The binder covered a mostly helical surface of a DUF309 domain-containing protein from unclassified Acidobacteriota, where glutamates and glutamines lay among hydrophobic side chains. It was a nanobody, and both chains are numbered sequentially, without an antibody scheme. All structures and outcomes here were computed, not measured.

Target sequence: MNPEAKQENLRRGLELFNQRRFFDCHEALEAIWLEESESEKPFYQGLIQVAAGFHQLLEKRNPKGALSLVGAGAEKLRRYPPDSHGLDVAGLLRALEPWLAHLAAHGPTDDPPLPLLRPSR

Starting nanobody: EVQLVESGGGLVQPGGSLTLSCAASGFTFSIFIMAWYRQAPGKKRELVAGIRVDGFPQYADSVKGRFTISRDNAKNSVYLQMNSLRAEDTAVYYCAAVDILQAGPPSRGGYWGQGTLVTVSS

Here is the predicted structure of the unmutated complex.
Amino acid sequence: MNPEAKQENLRRGLELFNQRRFFDCHEALEAIWLEESESEKPFYQGLIQVAAGFHQLLEKRNPKGALSLVGAGAEKLRRYPPDSHGLDVAGLLRALEPWLAHLAAHGPTDDPPLPLLRPSR
Amino acid sequence: EVQLVESGGGLVQPGGSLTLSCAASGFTFSIFIMAWYRQAPGKKRELVAGIRVDGFPQYADSVKGRFTISRDNAKNSVYLQMNSLRAEDTAVYYCAAVDILQAGPPSRGGYWGQGTLVTVSS
Repeated sequence: MNPEAKQENLRRGLELFNQRRFFDCHEALEAIWLEESESEKPFYQGLIQVAAGFHQLLEKRNPKGALSLVGAGAEKLRRYPPDSHGLDVAGLLRALEPWLAHLAAHGPTDDPPLPLLRPSR
Repeated sequence: EVQLVESGGGLVQPGGSLTLSCAASGFTFSIFIMAWYRQAPGKKRELVAGIRVDGFPQYADSVKGRFTISRDNAKNSVYLQMNSLRAEDTAVYYCAAVDILQAGPPSRGGYWGQGTLVTVSS
């Protein structure tokens, strides 16, 4: 995948994530993952798993699957620098922490704010 | 038991054609991304072509316009039509079935075949 196409897919994936279109987000990032180097594949898989986890939670009403996927995704993302690929990965991980605790405790009535995936500064 | 069995590799002259096939068993084929990767001696494994569950294909730039990936969910099979072959296409070609959503440490989220050798030489 040429660099321009990779950036377009990443931009689109970020947009879809923040619009809460998590299934479509995973498809955009999938195209990057397929061609990515072995060292960087886990980064994109991590983003895909986070998106898929919220899809499971919100569309499929599957909090156990959401916990498993968001947890696996967060674990992969922690291996990378906080600003990897121009994204605020540290901000995403901070937003995921209360969600992981919420899902593990079988969630009281108050959901944490849904995460945003932002460009790093 | 999951199995991916590649076939159709061999020796071919530059400019020739080959069709690779991959027969899958032991899993629900229709929900997996299918892909062909290749590895030449001394090089890293690289994507050649992938095909999504809905049939949408993706190609590496080096093969675009020359190779065509397809899948047949009724036969649990994926194919790679390789035309206008060049010496640089010489590699072991691997069929892969990928479920990116499979949780698990160091997993690549998929299954791999044993590979089939393609040699492009005069």

## Variant 1

I100→L, in CDR3, gave a far higher predicted affinity than the start and was kept. Both side chains nestled against target E30, W33, Q45 and I48, with a backbone hydrogen bond to Q45. Leucine added another to target Q49, perhaps because branching farther from the backbone let the loop settle.

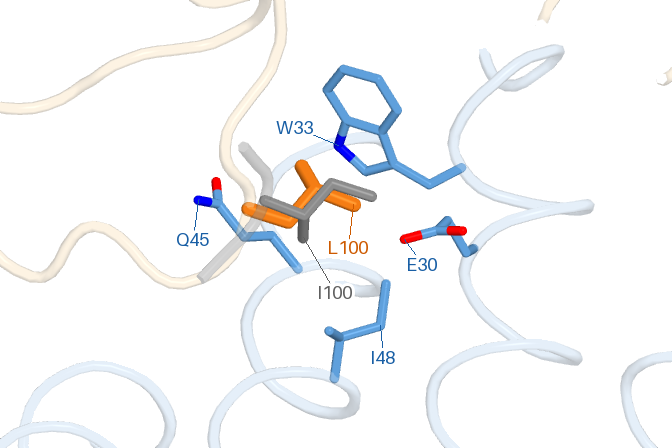
I100→L, with the old side chain gray, the new one orange, and target E30, W33, Q45 and I48 blue. Here and below, any dashes link polar atoms that lie close in one sampled model; the description keeps to bonds found in a majority of the models.

## Variant 2

D54→S, in CDR2, was expected to enhance affinity and was carried forward. The aspartate had sat near target E27, another negative charge. Serine made no lasting contact, but binder R52 gained a hydrogen bond to that glutamate's backbone. Relief of repulsion was the likely benefit.

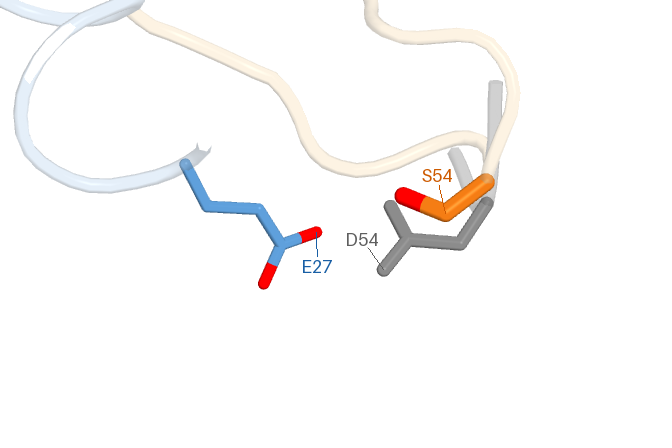
D54→S beside target E27.

## Variant 3

A103→T, in CDR3, left predicted affinity about level and was set aside. Alanine had only grazed the surface, whereas threonine hydrogen-bonded to target S68 and rested against L69 and A72. Binder R52 traded its bond to target E27 for a salt bridge with E30. The added contacts brought no evident advantage.

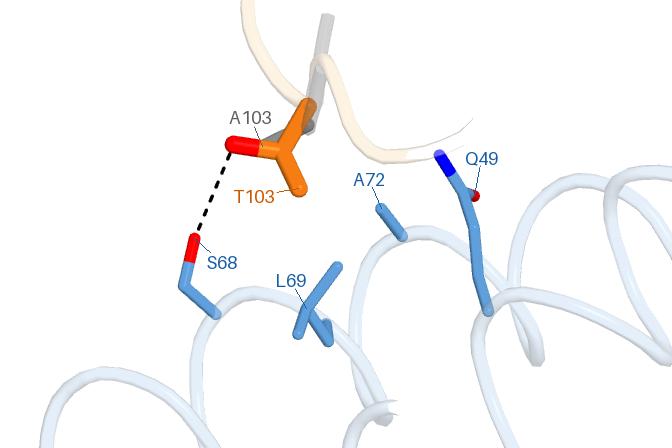
A103→T with target Q49, S68, L69 and A72.

## Variant 4

With Q58→N in CDR2, predicted affinity was far lower. Glutamine had hydrogen-bonded to target E35 and the backbone of A31. Asparagine, one carbon shorter, apparently could not reach them and retained only contact with target L34.

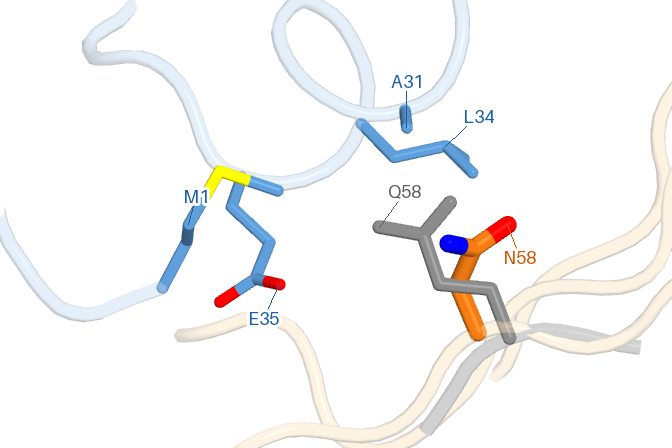
Q58→N with target M1, A31, L34 and E35.

## Variant 5

L100→V was expected to reduce affinity. Valine met the same side chains as leucine but lost the backbone bond to target Q49. Isoleucine had lacked it too, suggesting that branching next to the backbone suited this position poorly.

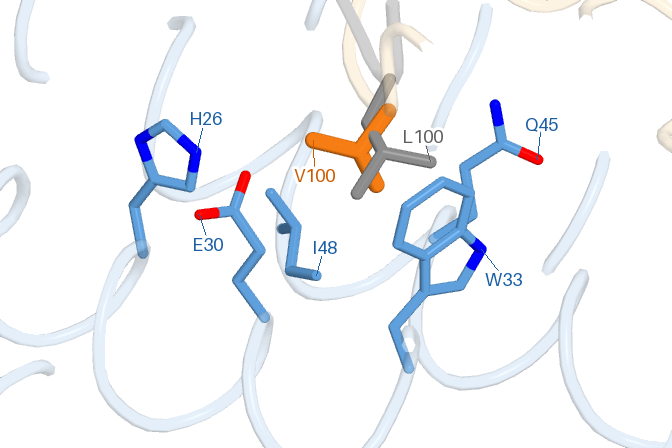
L100→V among target H26, E30, W33, Q45 and I48.

## Variant 6

A35→I + L100→Y + L101→R, spanning CDR1 and CDR3, lowered predicted affinity. The binder shifted, with tyrosine leaving leucine's site for target F23, H26 and Q56. Although the new isoleucine met target W33 and L34, binder framework residue Y37 lost its hydrogen bonds to target L34 and K41. Tyrosine may have been too bulky, but its effect was not isolated.

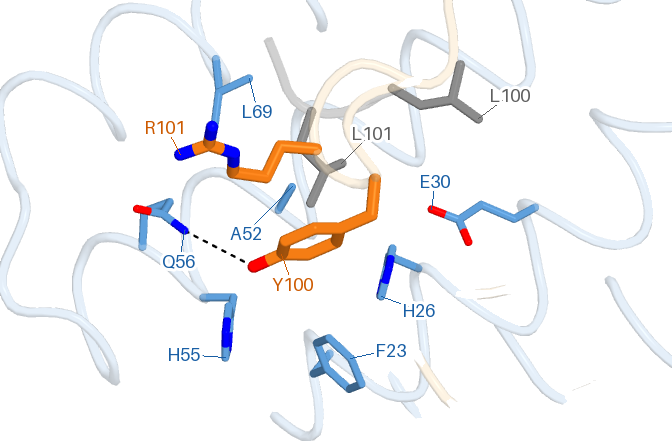
L100→Y + L101→R, with the old binder laid onto the new pose, near target F23, H26, E30, A52, Q56 and L69.

## Variant 7

Predicted affinity fell sharply with R52→E + Y59→N + L101→I, in CDR2 and CDR3. No reliable arrangement of the complex emerged, so new contacts could not be read. Binder R52 had bonded to target E27, and a glutamate there might have been repelled.

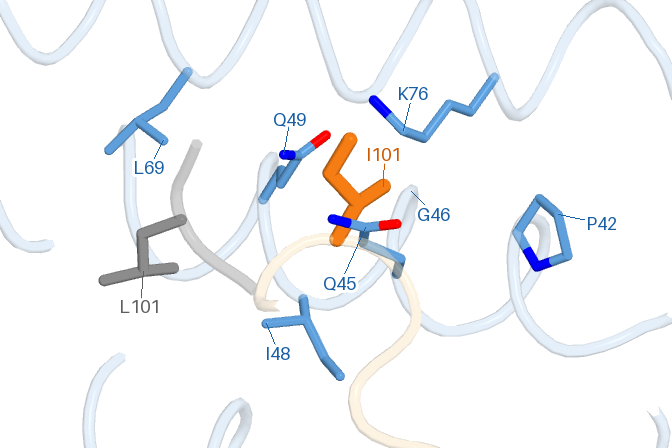
L101→I, laid onto the earlier design's pose, near target Q45, I48, Q49 and L69.

## Variant 8

L101→D was expected to reduce affinity. Leucine had lain against target A52 and L69, which aspartate scarcely reached, and binder L100 lost its backbone bond to target Q49. A short, charged side chain probably matched this nonpolar patch poorly.

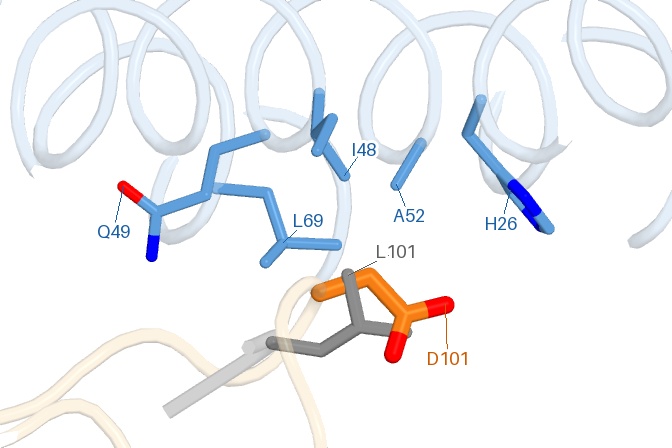
L101→D with target H26, I48, Q49, A52 and L69.

## Variant 9

I33→M + A103→N + P106→T, in CDR1 and CDR3, made little difference to predicted affinity and was not kept. Binder position 33 exchanged target E30 for L34, while the other two stayed largely unengaged. Binder L100 lost contact with target E30, possibly offset by a salt bridge from binder R52 to that glutamate.

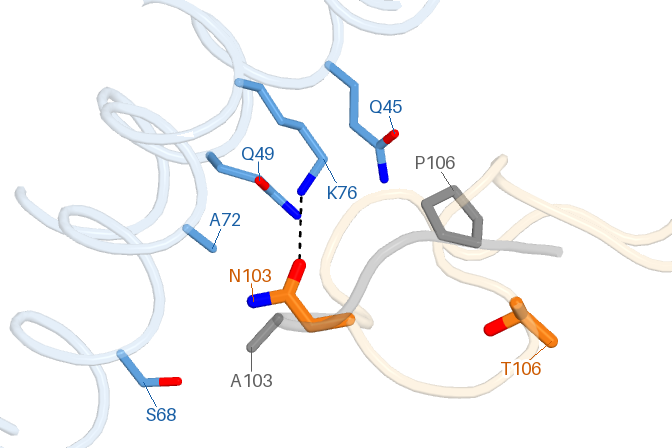
A103→N + P106→T with target Q45, Q49, S68, A72 and K76.

## Variant 10

For I33→M + R52→S + Y59→D, predicted affinity was much lower. Binder S52 and S54 both hydrogen-bonded to target E27, but binder Y37 lost its bonds to target L34 and K41, and binder L101 left target L69. These distant losses may have outweighed the local gains.

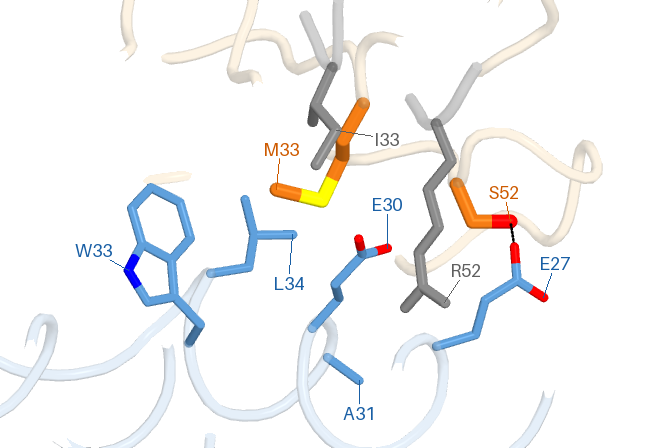
I33→M + R52→S with target E27, E30, A31, W33 and L34.

## Variant 11

V98→F + D99→N + A103→T, all in CDR3, was expected to enhance affinity and became the best design so far. Phenylalanine offered target W33 a broader, aromatic partner, asparagine removed a charge near target Q45, and threonine again bonded to target S68. Since threonine alone had changed little, the gain probably required at least one of the other edits.

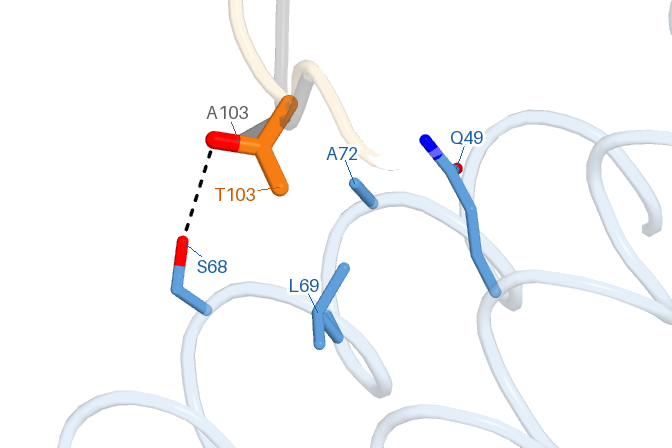
A103→T beside target Q49, S68, L69 and A72.

## Variant 12

S54→G + N99→V + L100→G gave far lower predicted affinity. Glycine had no side chain to fill leucine's place against target E30, W33, Q45 and I48. The binder shifted, and its L101 and Q102 lost their former partners. Emptying that site was a plausible cause, though the edits came together.

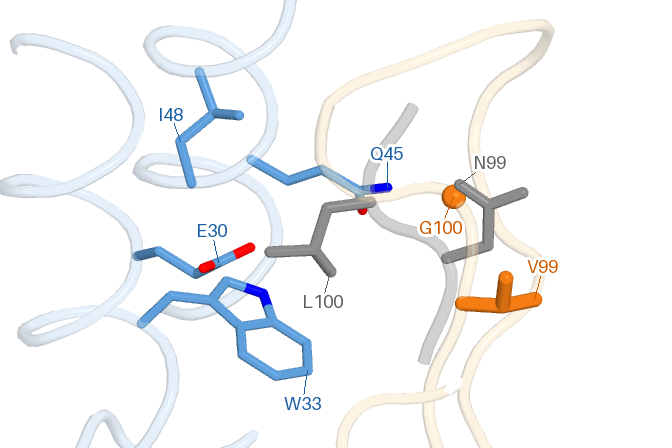
N99→V + L100→G with target E30, W33, Q45 and I48.

## Variant 13

Predicted affinity was higher with P57→T + Q102→Y + S107→G, in CDR2 and CDR3, and all three were kept. Tyrosine preserved the backbone bond to target Q49, while threonine and glycine made no stable contact. Elsewhere, binder R52, S54 and F98 gained contacts with target E30, E27 and L34, respectively. The benefit may have come indirectly, through loop shape.

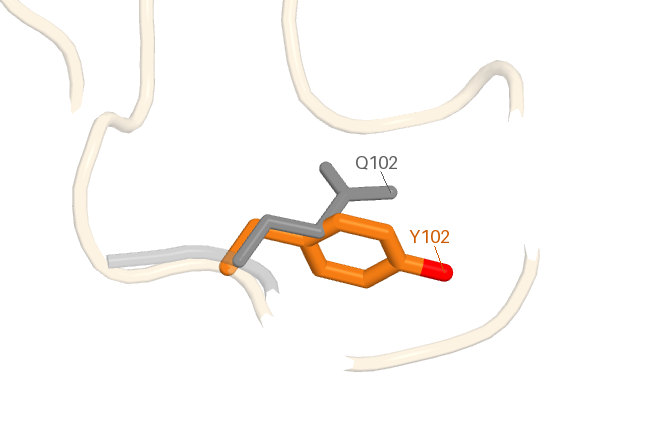
Q102→Y, with no target residue close enough to be drawn.

## Variant 14

T103→V left predicted affinity essentially unchanged, so threonine stayed. The similarly shaped valine retained contact with target L69 and A72 but could not bond to S68, suggesting that this hydrogen bond contributed little.

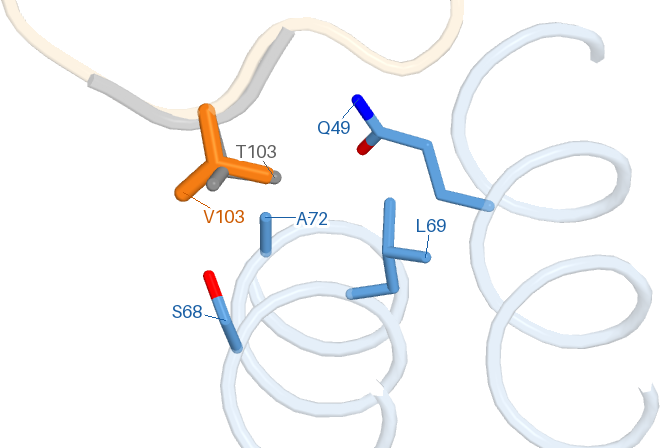
T103→V with target Q49, S68, L69 and A72.

## Variant 15

I33→Y + S54→K + L100→W was expected to reduce affinity greatly. The binder could not be placed with confidence. Its I33 and L100 had both fitted against target E30, so two large rings may have crowded that region.

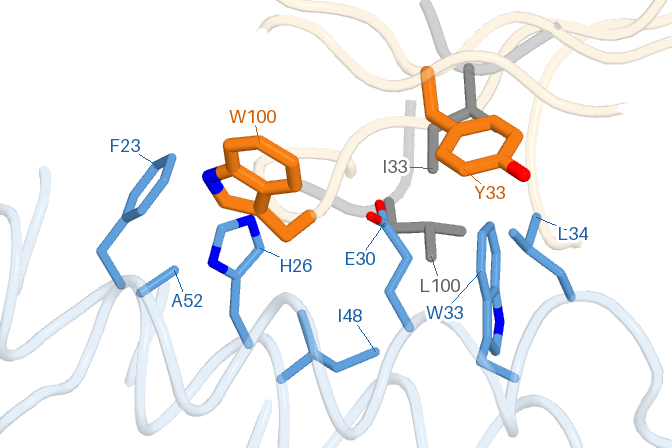
I33→Y + L100→W near target H26, E30, W33, L34 and I48.

## Variant 16

With N99→S, predicted affinity was lower. Both residues merely brushed target Q45, so their own contacts did not explain the drop. Binder I33 lost touch with target E30, as did binder F98 with target L34, hinting at an indirect effect.

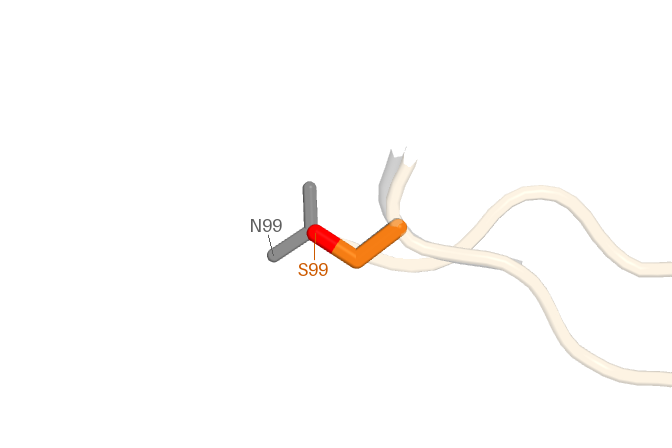
N99→S, with no target residue near enough to be shown.

## Variant 17

N99→L + L100→I + T103→K sent predicted affinity far lower. The modelled complex was too uncertain to interpret. Isoleucine had already trailed leucine at binder position 100, and lysine may have been unwelcome beside nonpolar target L69 and A72.

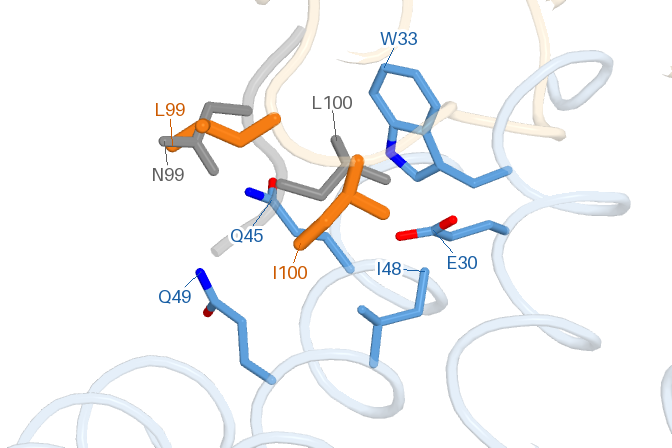
N99→L + L100→I, laid onto the earlier design's pose, with target E30, W33, Q45, I48 and Q49.

## Variant 18

Q58→N, repeated on the best design so far, left predicted affinity about the same and was not kept. The hydrogen bonds to target A31 and E35 disappeared again, although asparagine now rested against both A31 and L34. The intervening edits may have made those bonds less important.

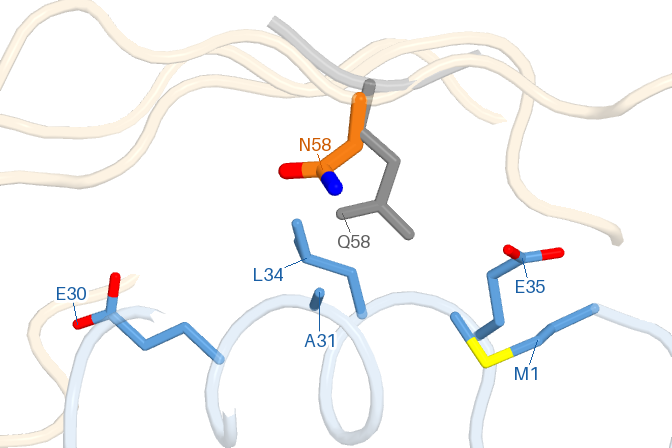
Q58→N with target M1, E30, A31, L34 and E35.

## The overall best design

Variant 13 ranked highest, with predicted affinity far above the start. It carried D54→S + P57→T + V98→F + D99→N + I100→L + Q102→Y + A103→T + S107→G.

Final sequence: EVQLVESGGGLVQPGGSLTLSCAASGFTFSIFIMAWYRQAPGKKRELVAGIRVSGFTQYADSVKGRFTISRDNAKNSVYLQMNSLRAEDTAVYYCAAFNLLYTGPPGRGGYWGQGTLVTVSS

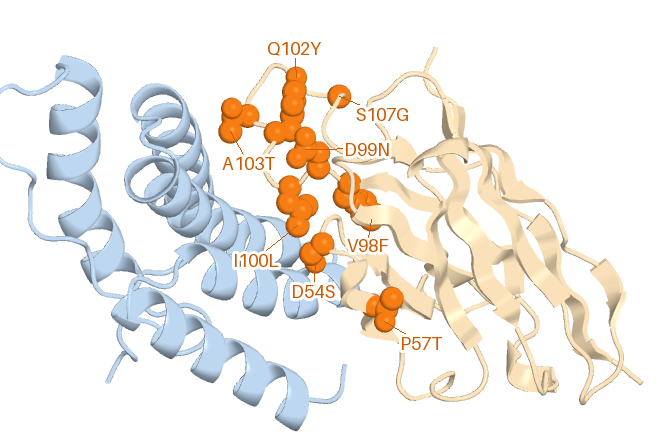
The final complex, with the target pale blue, the binder pale orange and side chains that differ from the start as orange spheres.

## What this target wants

In CDR3, the predictions favored leucine at 100 against target W33 and I48, a nonpolar residue at 101 against target A52 and L69, and backbone bonds to target Q45 and Q49. Binder F98 and N99 were favored as part of a group, with asparagine preferred to serine, while 103 accepted threonine or valine.

In CDR2, they favored a small, neutral residue at 54 near acidic target E27. Binder R52 engaged the same area, though it was never edited alone, and glutamine was the safer choice at 58. Binder I33, Y37 and L47 completed the interface around target L34.

The predictions argued against aspartate at binder positions 54 or 101, and against isoleucine or valine at 100. Glycine and large aromatics at 100 also fared poorly, though they were tried only alongside other edits.